The target is a DUF2141 domain-containing protein from Novosphingobium sp. PC22D.

Target sequence: MNKYLAAPAAAIVALGLATSAPAAAQYRQEIRNDMSKCTRGSSSAVMVTVDGIKNSIGPVRVQAYNATSGEWLKKGKWLKRIEVPAKAGTMTFCLPVPGPGNYAIAVRHDANDNGDTDITIDGGGMSNNPSITIFNLGKPSYTKTAFPVGDGVKSIRIQMKYM

Starting minibinder sequence: QDFYIPGFDEDEPVEVILDKFFEVLVKRLGIKNPEELRKKFEELKRKILEIYEKDEDGEKSEGEFERLFRKFLGEAEEYAKKENQ

Co-folded model of the target and the binder:
Amino acid sequence: MNKYLAAPAAAIVALGLATSAPAAAQYRQEIRNDMSKCTRGSSSAVMVTVDGIKNSIGPVRVQAYNATSGEWLKKGKWLKRIEVPAKAGTMTFCLPVPGPGNYAIAVRHDANDNGDTDITIDGGGMSNNPSITIFNLGKPSYTKTAFPVGDGVKSIRIQMKYM
Amino acid sequence: QDFYIPGFDEDEPVEVILDKFFEVLVKRLGIKNPEELRKKFEELKRKILEIYEKDEDGEKSEGEFERLFRKFLGEAEEYAKKENQ
């Protein structure tokens, strides 16, 4: 007679492990694209439409910044980050922001999924679609990328470009 | 159009951007023996980095960067011509 009282409970030492396999293992939870935050009646947010994504290889990353010289494109100074698998063509993202203010958006497509910037393969784009060249070292000034956000959802459109 | 590069969001040091630009340039110009041109590029890179460090925003320096890059590109094109003669 096979009686396993608490032994199954001990075997459930596999226990907290079920929590280790969420679909988000490839993507951190704070990098998810939550479109529910960009609906009618939402607080301050940016709805970003990105056109011209070349292929579905690797991730697209979208980051929001305060539009200031001390924060724009500075390491660790982004306000929100979304990083999801690329889908060729057009993608839409929702970036909630702290409140009314001036913001700037940077988009990157790591098109060979190597984690590095490859200037011959990767795509890039920024709010207001400024010129991005070697003459500005791939980093246009925040004065070129800044746009205002009010009490609700601001919609902007960014063209992804590749070399 | 020839000078377009993808934008960066924070993770790429300027020195790495410059090195990648040089590699693309050498390949596109068909330069087989780039060592003397690389010496000139290292001088340009040092100057760009020094200016960039003093003007983190880069807004005031973009004109100077363009002048320096265009001068170097002219030298690189001449270098490629001589190599193919």

All structures and binding effects described here are computed, and only experiments could confirm them.

The first candidate changes L to D at position 18, in the binder's first helix, where leucine grazes target I134 and L137. By the model's reckoning, this variant is a far weaker binder than the starting design. No reliable pose emerges, but a likely cause is the cost of placing a charge among nonpolar side chains. The starting sequence remains the working design.

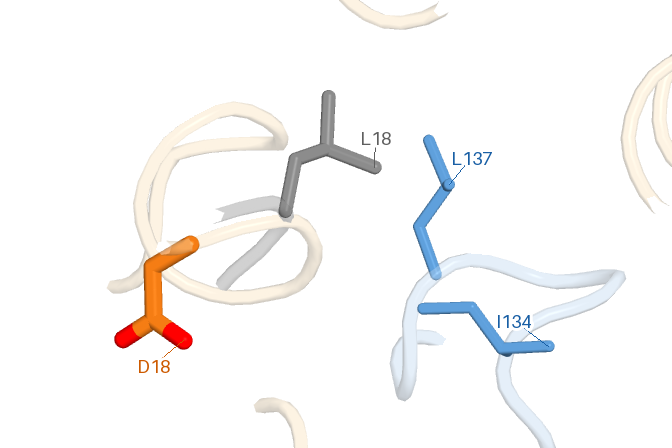
L to D at position 18 is laid onto the earlier pose, with the old side chain gray, the new one orange and target I134 and L137 blue. Only one of the repeated predictions is pictured each time, with dashes for its possible hydrogen bonds; some don't hold up in repeat predictions, and the text doesn't count them.

The next mutation is R to Y at position 70, in the third helix, where arginine rests against target F135. The model expects binding to hold. Tyrosine meets the same ring, suggesting that either side chain can cover it, and the working design keeps arginine.

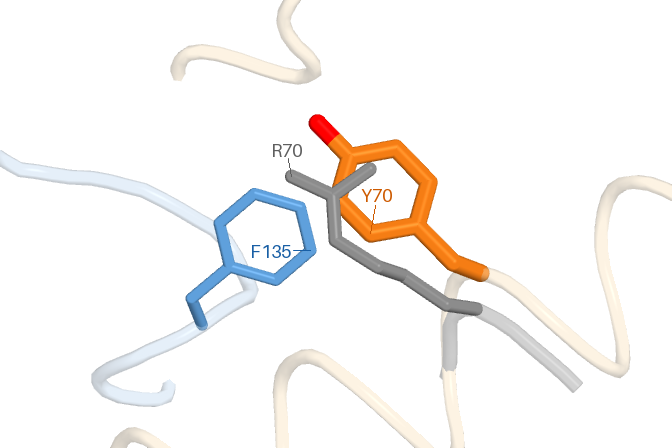
R to Y at position 70 is shown beside target F135.

Two first-helix mutations follow: L to K at position 18 and R to A at position 28. The leucine lies at the edge of target I134 and L137, and the arginine just reaches target M163. Next to the working design, this variant is predicted to bind far worse. Neither new residue keeps a steady contact, and both are discarded. Their effects cannot be separated, but large losses with either charge at position 18 suggest that it needs a nonpolar residue, perhaps to support the binder's own fold.

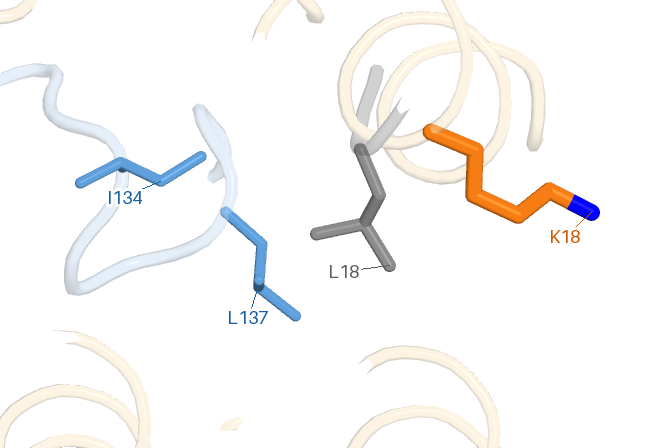
L to K at position 18 is shown with target I134 and L137.

Another candidate pairs F to N at position 8 with D to Q at position 57, both in loops. The phenylalanine brushes target L73, M126 and G138, and the aspartate brushes target S69. The model rates this variant about as good a binder as the working design, which stays unchanged. N8 and Q57 form hydrogen bonds to the target backbone at G138 and S69, respectively. Binder I5, however, loses its backbone bond to target I132, which may cancel the gain.

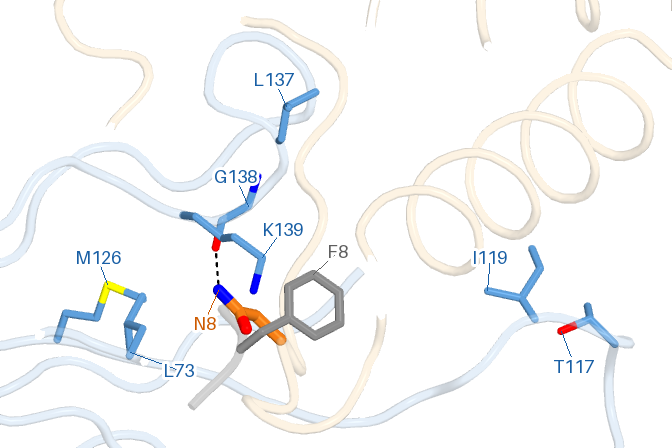
F to N at position 8 is shown among target L73, M126, G138 and K139.

Next come I to L at position 5 and E to Q at position 59. In the N-terminal loop, I5 bonds backbone to backbone with target I132 and lies against T133, I134, G138 and M163. In the third helix, E59 hydrogen-bonds to target S141 and T143. For this pair, the model expects little change in binding. Leucine reproduces the isoleucine's contacts, while glutamine rests on target S141 and Y142 without the hydrogen bonds, implying that they contribute little. Neither mutation is kept.

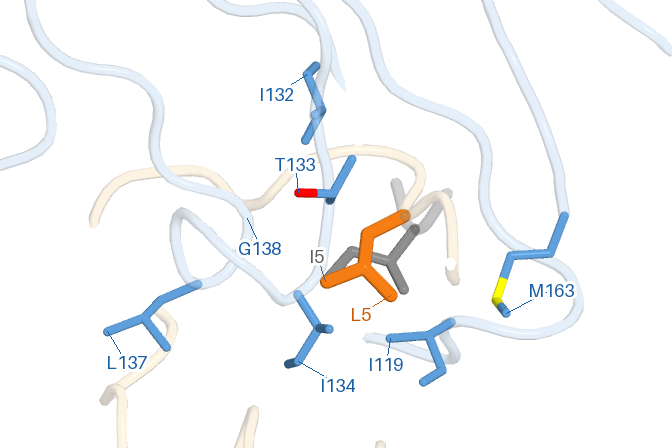
I to L at position 5 is shown with target I132, T133, I134, G138 and M163.

The following candidate combines G to P at position 7 with F to W at position 8. The glycine skims target G124, M126, I132 and G138, and the phenylalanine skims target L73, M126 and G138. Next to the working design, the variant is predicted to bind about equally well, and it is set aside. P7 settles on target G124 and W8 on target G138 and K139, but binder E12 loses its backbone hydrogen bond to K139, possibly offsetting the added packing.

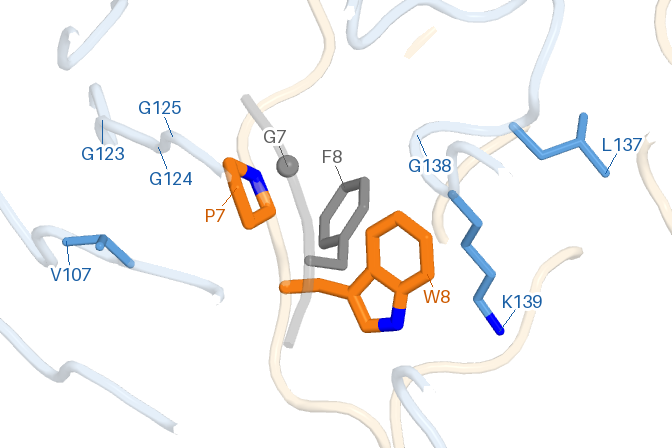
G to P at position 7 and F to W at position 8 are shown near target G124, G138 and K139.

E to H at position 12 is then tried with R to Y at position 28. The backbone of loop residue E12 bonds to target K139, while R28 hardly reaches target M163. By the model's reckoning, this variant roughly matches the working design, so neither change is adopted. H12 retains the bond, as is reasonable for one made by the main chain, and Y28 finds no steady partner.

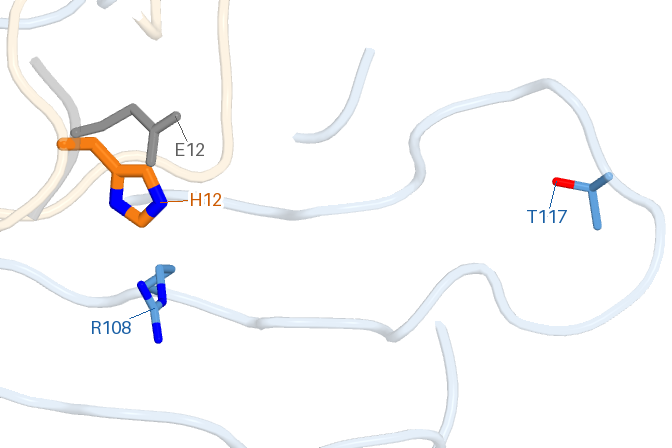
E to H at position 12 is shown with target R108 and T117.

The next candidate changes E to Y at position 62, where the third helix lies against target F135 and N136. The model expects binding to stay level. Tyrosine keeps the N136 contact and exchanges F135 for a hydrogen bond to the backbone of target K139. The trade appears even, and glutamate stays.

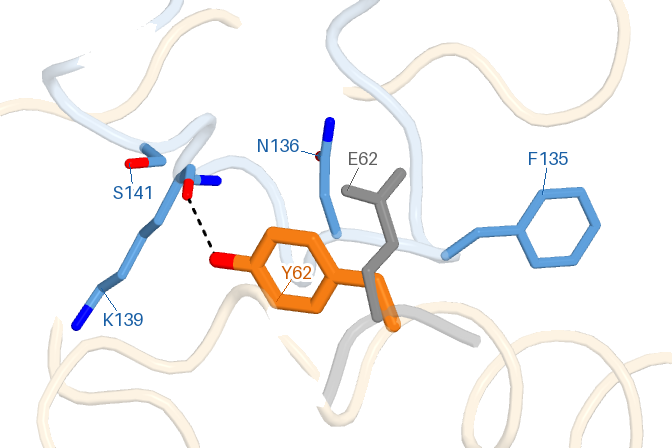
E to Y at position 62 is shown with target F135, N136, K139 and S141.

One helical turn along, the mutation is F to Y at position 65, whose ring sits against target L137. Next to the working design, this variant is predicted to bind better. Tyrosine keeps L137 and also reaches target F135, although binder E59 no longer packs against target S141. The added hydroxyl shows no hydrogen bond to the target, so fuller coverage of this nonpolar patch is a plausible explanation. Binder Y65 enters the working design.

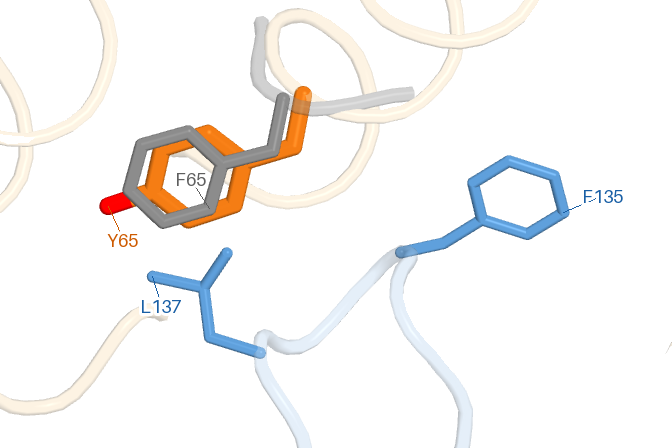
F to Y at position 65 is shown with target F135 and L137.

On this background comes E to P at position 62. The glutamate now touches target N136 and forms a salt bridge with target K144. By the model's reckoning, the proline variant is a weaker binder, and it is dropped. P62 makes no steady contact, binder Y65 loses target F135, and binder E56 loses a salt bridge to target K74. Since tyrosine was tolerated here earlier, the likely problem is proline itself, which lacks the amide hydrogen used in helical bonding.

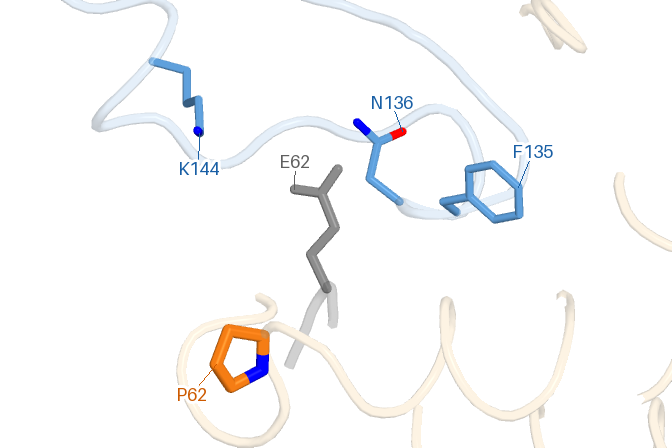
E to P at position 62 is shown with target F135, N136 and K144.

The next candidate carries four loop mutations: I to V at position 5, F to H at position 8, E to P at position 10 and G to T at position 58. In the working design's current pose, I5 only grazes target I132, F8 lies on target T117 and I119, and G58 has no steady partner. E10 hydrogen-bonds to target Q63, Y65 and W78, touches K75 and forms a salt bridge with R81. For these mutations together, the model expects binding to rise.

V5 pairs its backbone with target I132 and nestles against T133 and I134, while H8 only brushes target R108. P10 sits on target A106 and R108, T58 sits on target N136, and both hydrogen-bond with target K139, the proline through its backbone. Binder P6 also gains a backbone bond to target G124. The loop seems to have found a closer fit, perhaps helped by proline's rigidity, but no single mutation can be credited. All four are carried forward.

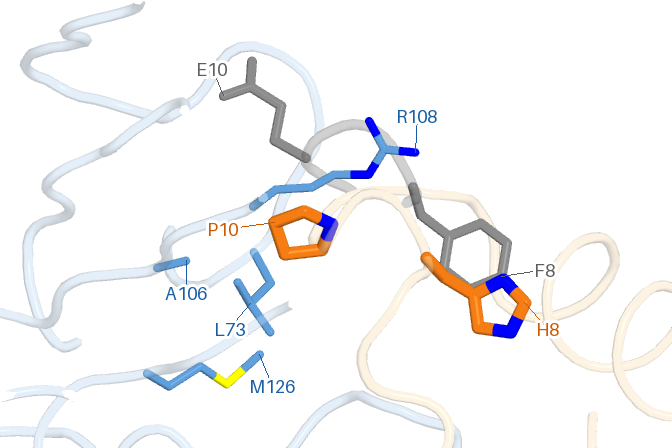
E to P at position 10 and F to H at position 8 are shown with target L73, A106, R108 and M126, the old binder laid onto the new pose.

Another set comprises V to A at position 5, I to V at position 48, D to G at position 57 and F to M at position 69. V5 holds target I132 through I134, and I48, in the second helix, touches target L137. D57 bonds to target S141 and touches Y142, while F69, in the third helix, covers target I134, F135 and L137. Next to the working design, this variant is predicted to bind worse, and it is not kept.

V48 retains L137, G57 bonds to S141 through its backbone, and M69 retains I134 and F135. A5, however, has no steady contact, and neighboring P6 loses its hold on target G124 and I132. Alanine may be too small to seat the loop, though the other mutations could share the blame.

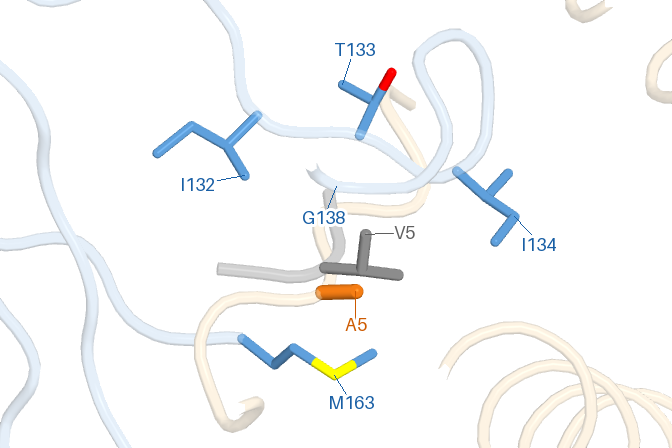
V to A at position 5 is shown with target I132, T133 and I134.

R to L at position 28 is next paired with F to W at position 69. R28 lies at the fringe of target M163, and F69 meets target I134, F135 and L137. The model judges this variant about as good a binder as the working design, which is retained. L28 has no steady contact, while W69 covers I134 and F135 and hydrogen-bonds to the I134 backbone. The site appears to accept a larger ring without rewarding it.

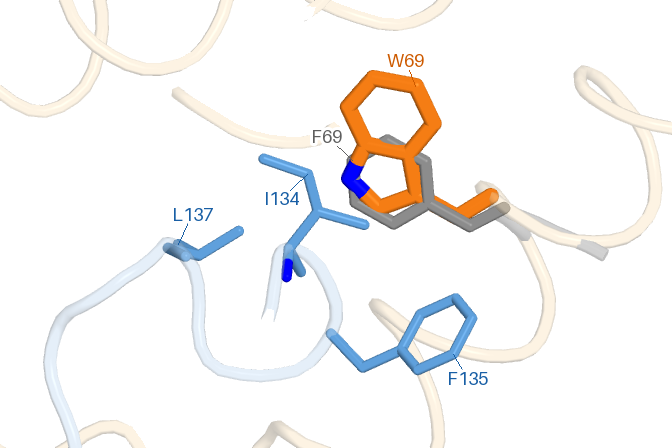
F to W at position 69 is shown with target I134, F135 and L137.

The following candidate alters both ends of the binder, with Y to D at position 4 and N to R at position 84. Y4 leans on target T133, and N84 has no steady target contact. For this pair, the model expects binding to rise. Yet D4 only skims target I132, T133 and M163, R84 engages nothing on the target, and binder E62 loses its salt bridge to target K144. The contacts do not explain the gain. Both mutations join the working design.

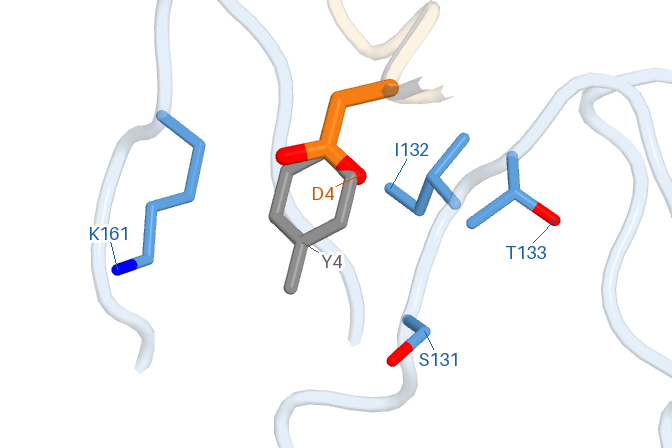
Y to D at position 4 is shown with target S131, I132, T133 and K161.

Next, D to W at position 4 accompanies P to S at position 6. D4 makes only glancing contacts, whereas P6 bonds backbone to backbone with target G124 and fits against G124, I132, K161 and Y162. Next to the working design, the variant is predicted to bind worse. W4 gains contact with target I132, but S6 loses the backbone bond and merely brushes target R108, D122 and G123. Losing the proline may outweigh adding the large ring, and both changes are rejected.

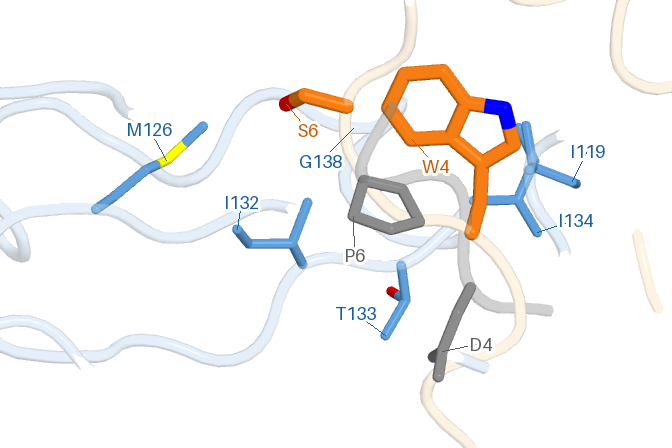
D to W at position 4 and P to S at position 6 are shown with target M126, I132, T133 and I134, the old binder laid onto the new pose.

P to R at position 6 changes that proline alone, again starting from contacts with target G124, I132, K161 and Y162. By the model's reckoning, this variant is a weaker binder than the working design. Arginine preserves the backbone bond and most of the packing, but loses Y162. Farther along, binder H8 loses a hydrogen bond to target G138, and binder D9 a salt bridge to target R108. Proline probably helps shape the whole loop, and it stays.

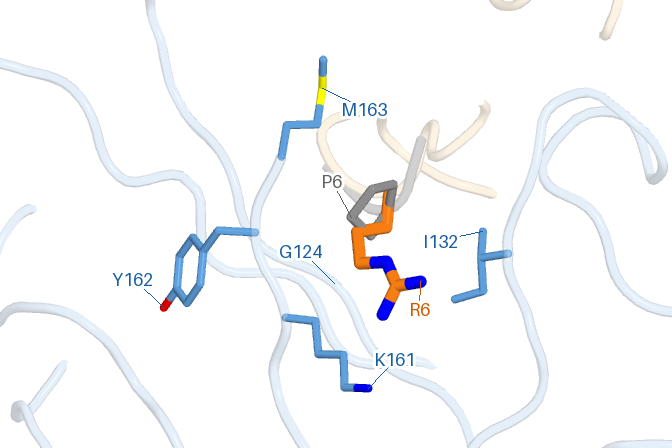
P to R at position 6 is shown with target G124, I132, K161, Y162 and M163.

The best design overall carries the new residues D4, V5, H8, P10, T58, Y65 and R84, and is predicted to bind far better than the starting design.

Final sequence: QDFDVPGHDPDEPVEVILDKFFEVLVKRLGIKNPEELRKKFEELKRKILEIYEKDEDTEKSEGEYERLFRKFLGEAEEYAKKERQ

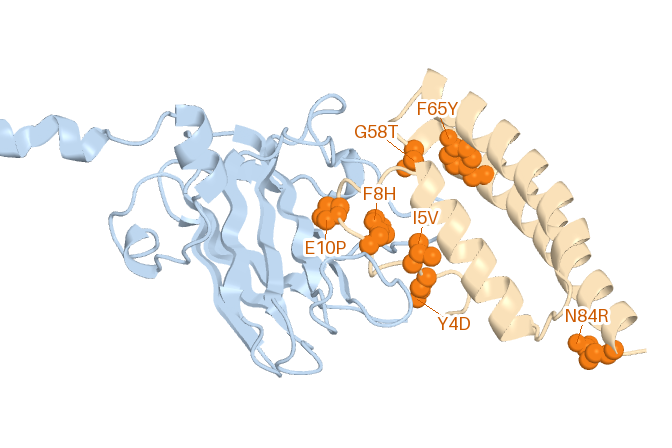
The final complex shows the target in pale blue and the binder in pale orange, with side chains that differ from the start as orange spheres.

Against this target, the predictions favor nonpolar cover for its loop residues I134, F135 and L137. Binder F3, V14, L18, F21, I48, Y52, Y65 and F69 supply much of it. Tyrosine is preferred to phenylalanine at position 65, the only improvement traced to a single mutation, while position 69 appears to accept phenylalanine or tryptophan.

The predictions also favor an N-terminal loop that pairs with the target backbone, joining binder F3, V5 and P6 to target I134, I132 and G124. This calls for proline at position 6 and probably a branched nonpolar side chain at position 5. Binder P10 and T58, adopted as part of a group, both hold target K139, and binder D9 and E56 complement the positive charges of target R61, R108 and K74.

The changes to avoid, on these predictions, are a charge at position 18, proline at helical position 62, replacement of P6 and possibly a very small residue at position 5. An added contact often brings no predicted gain when another is lost in exchange.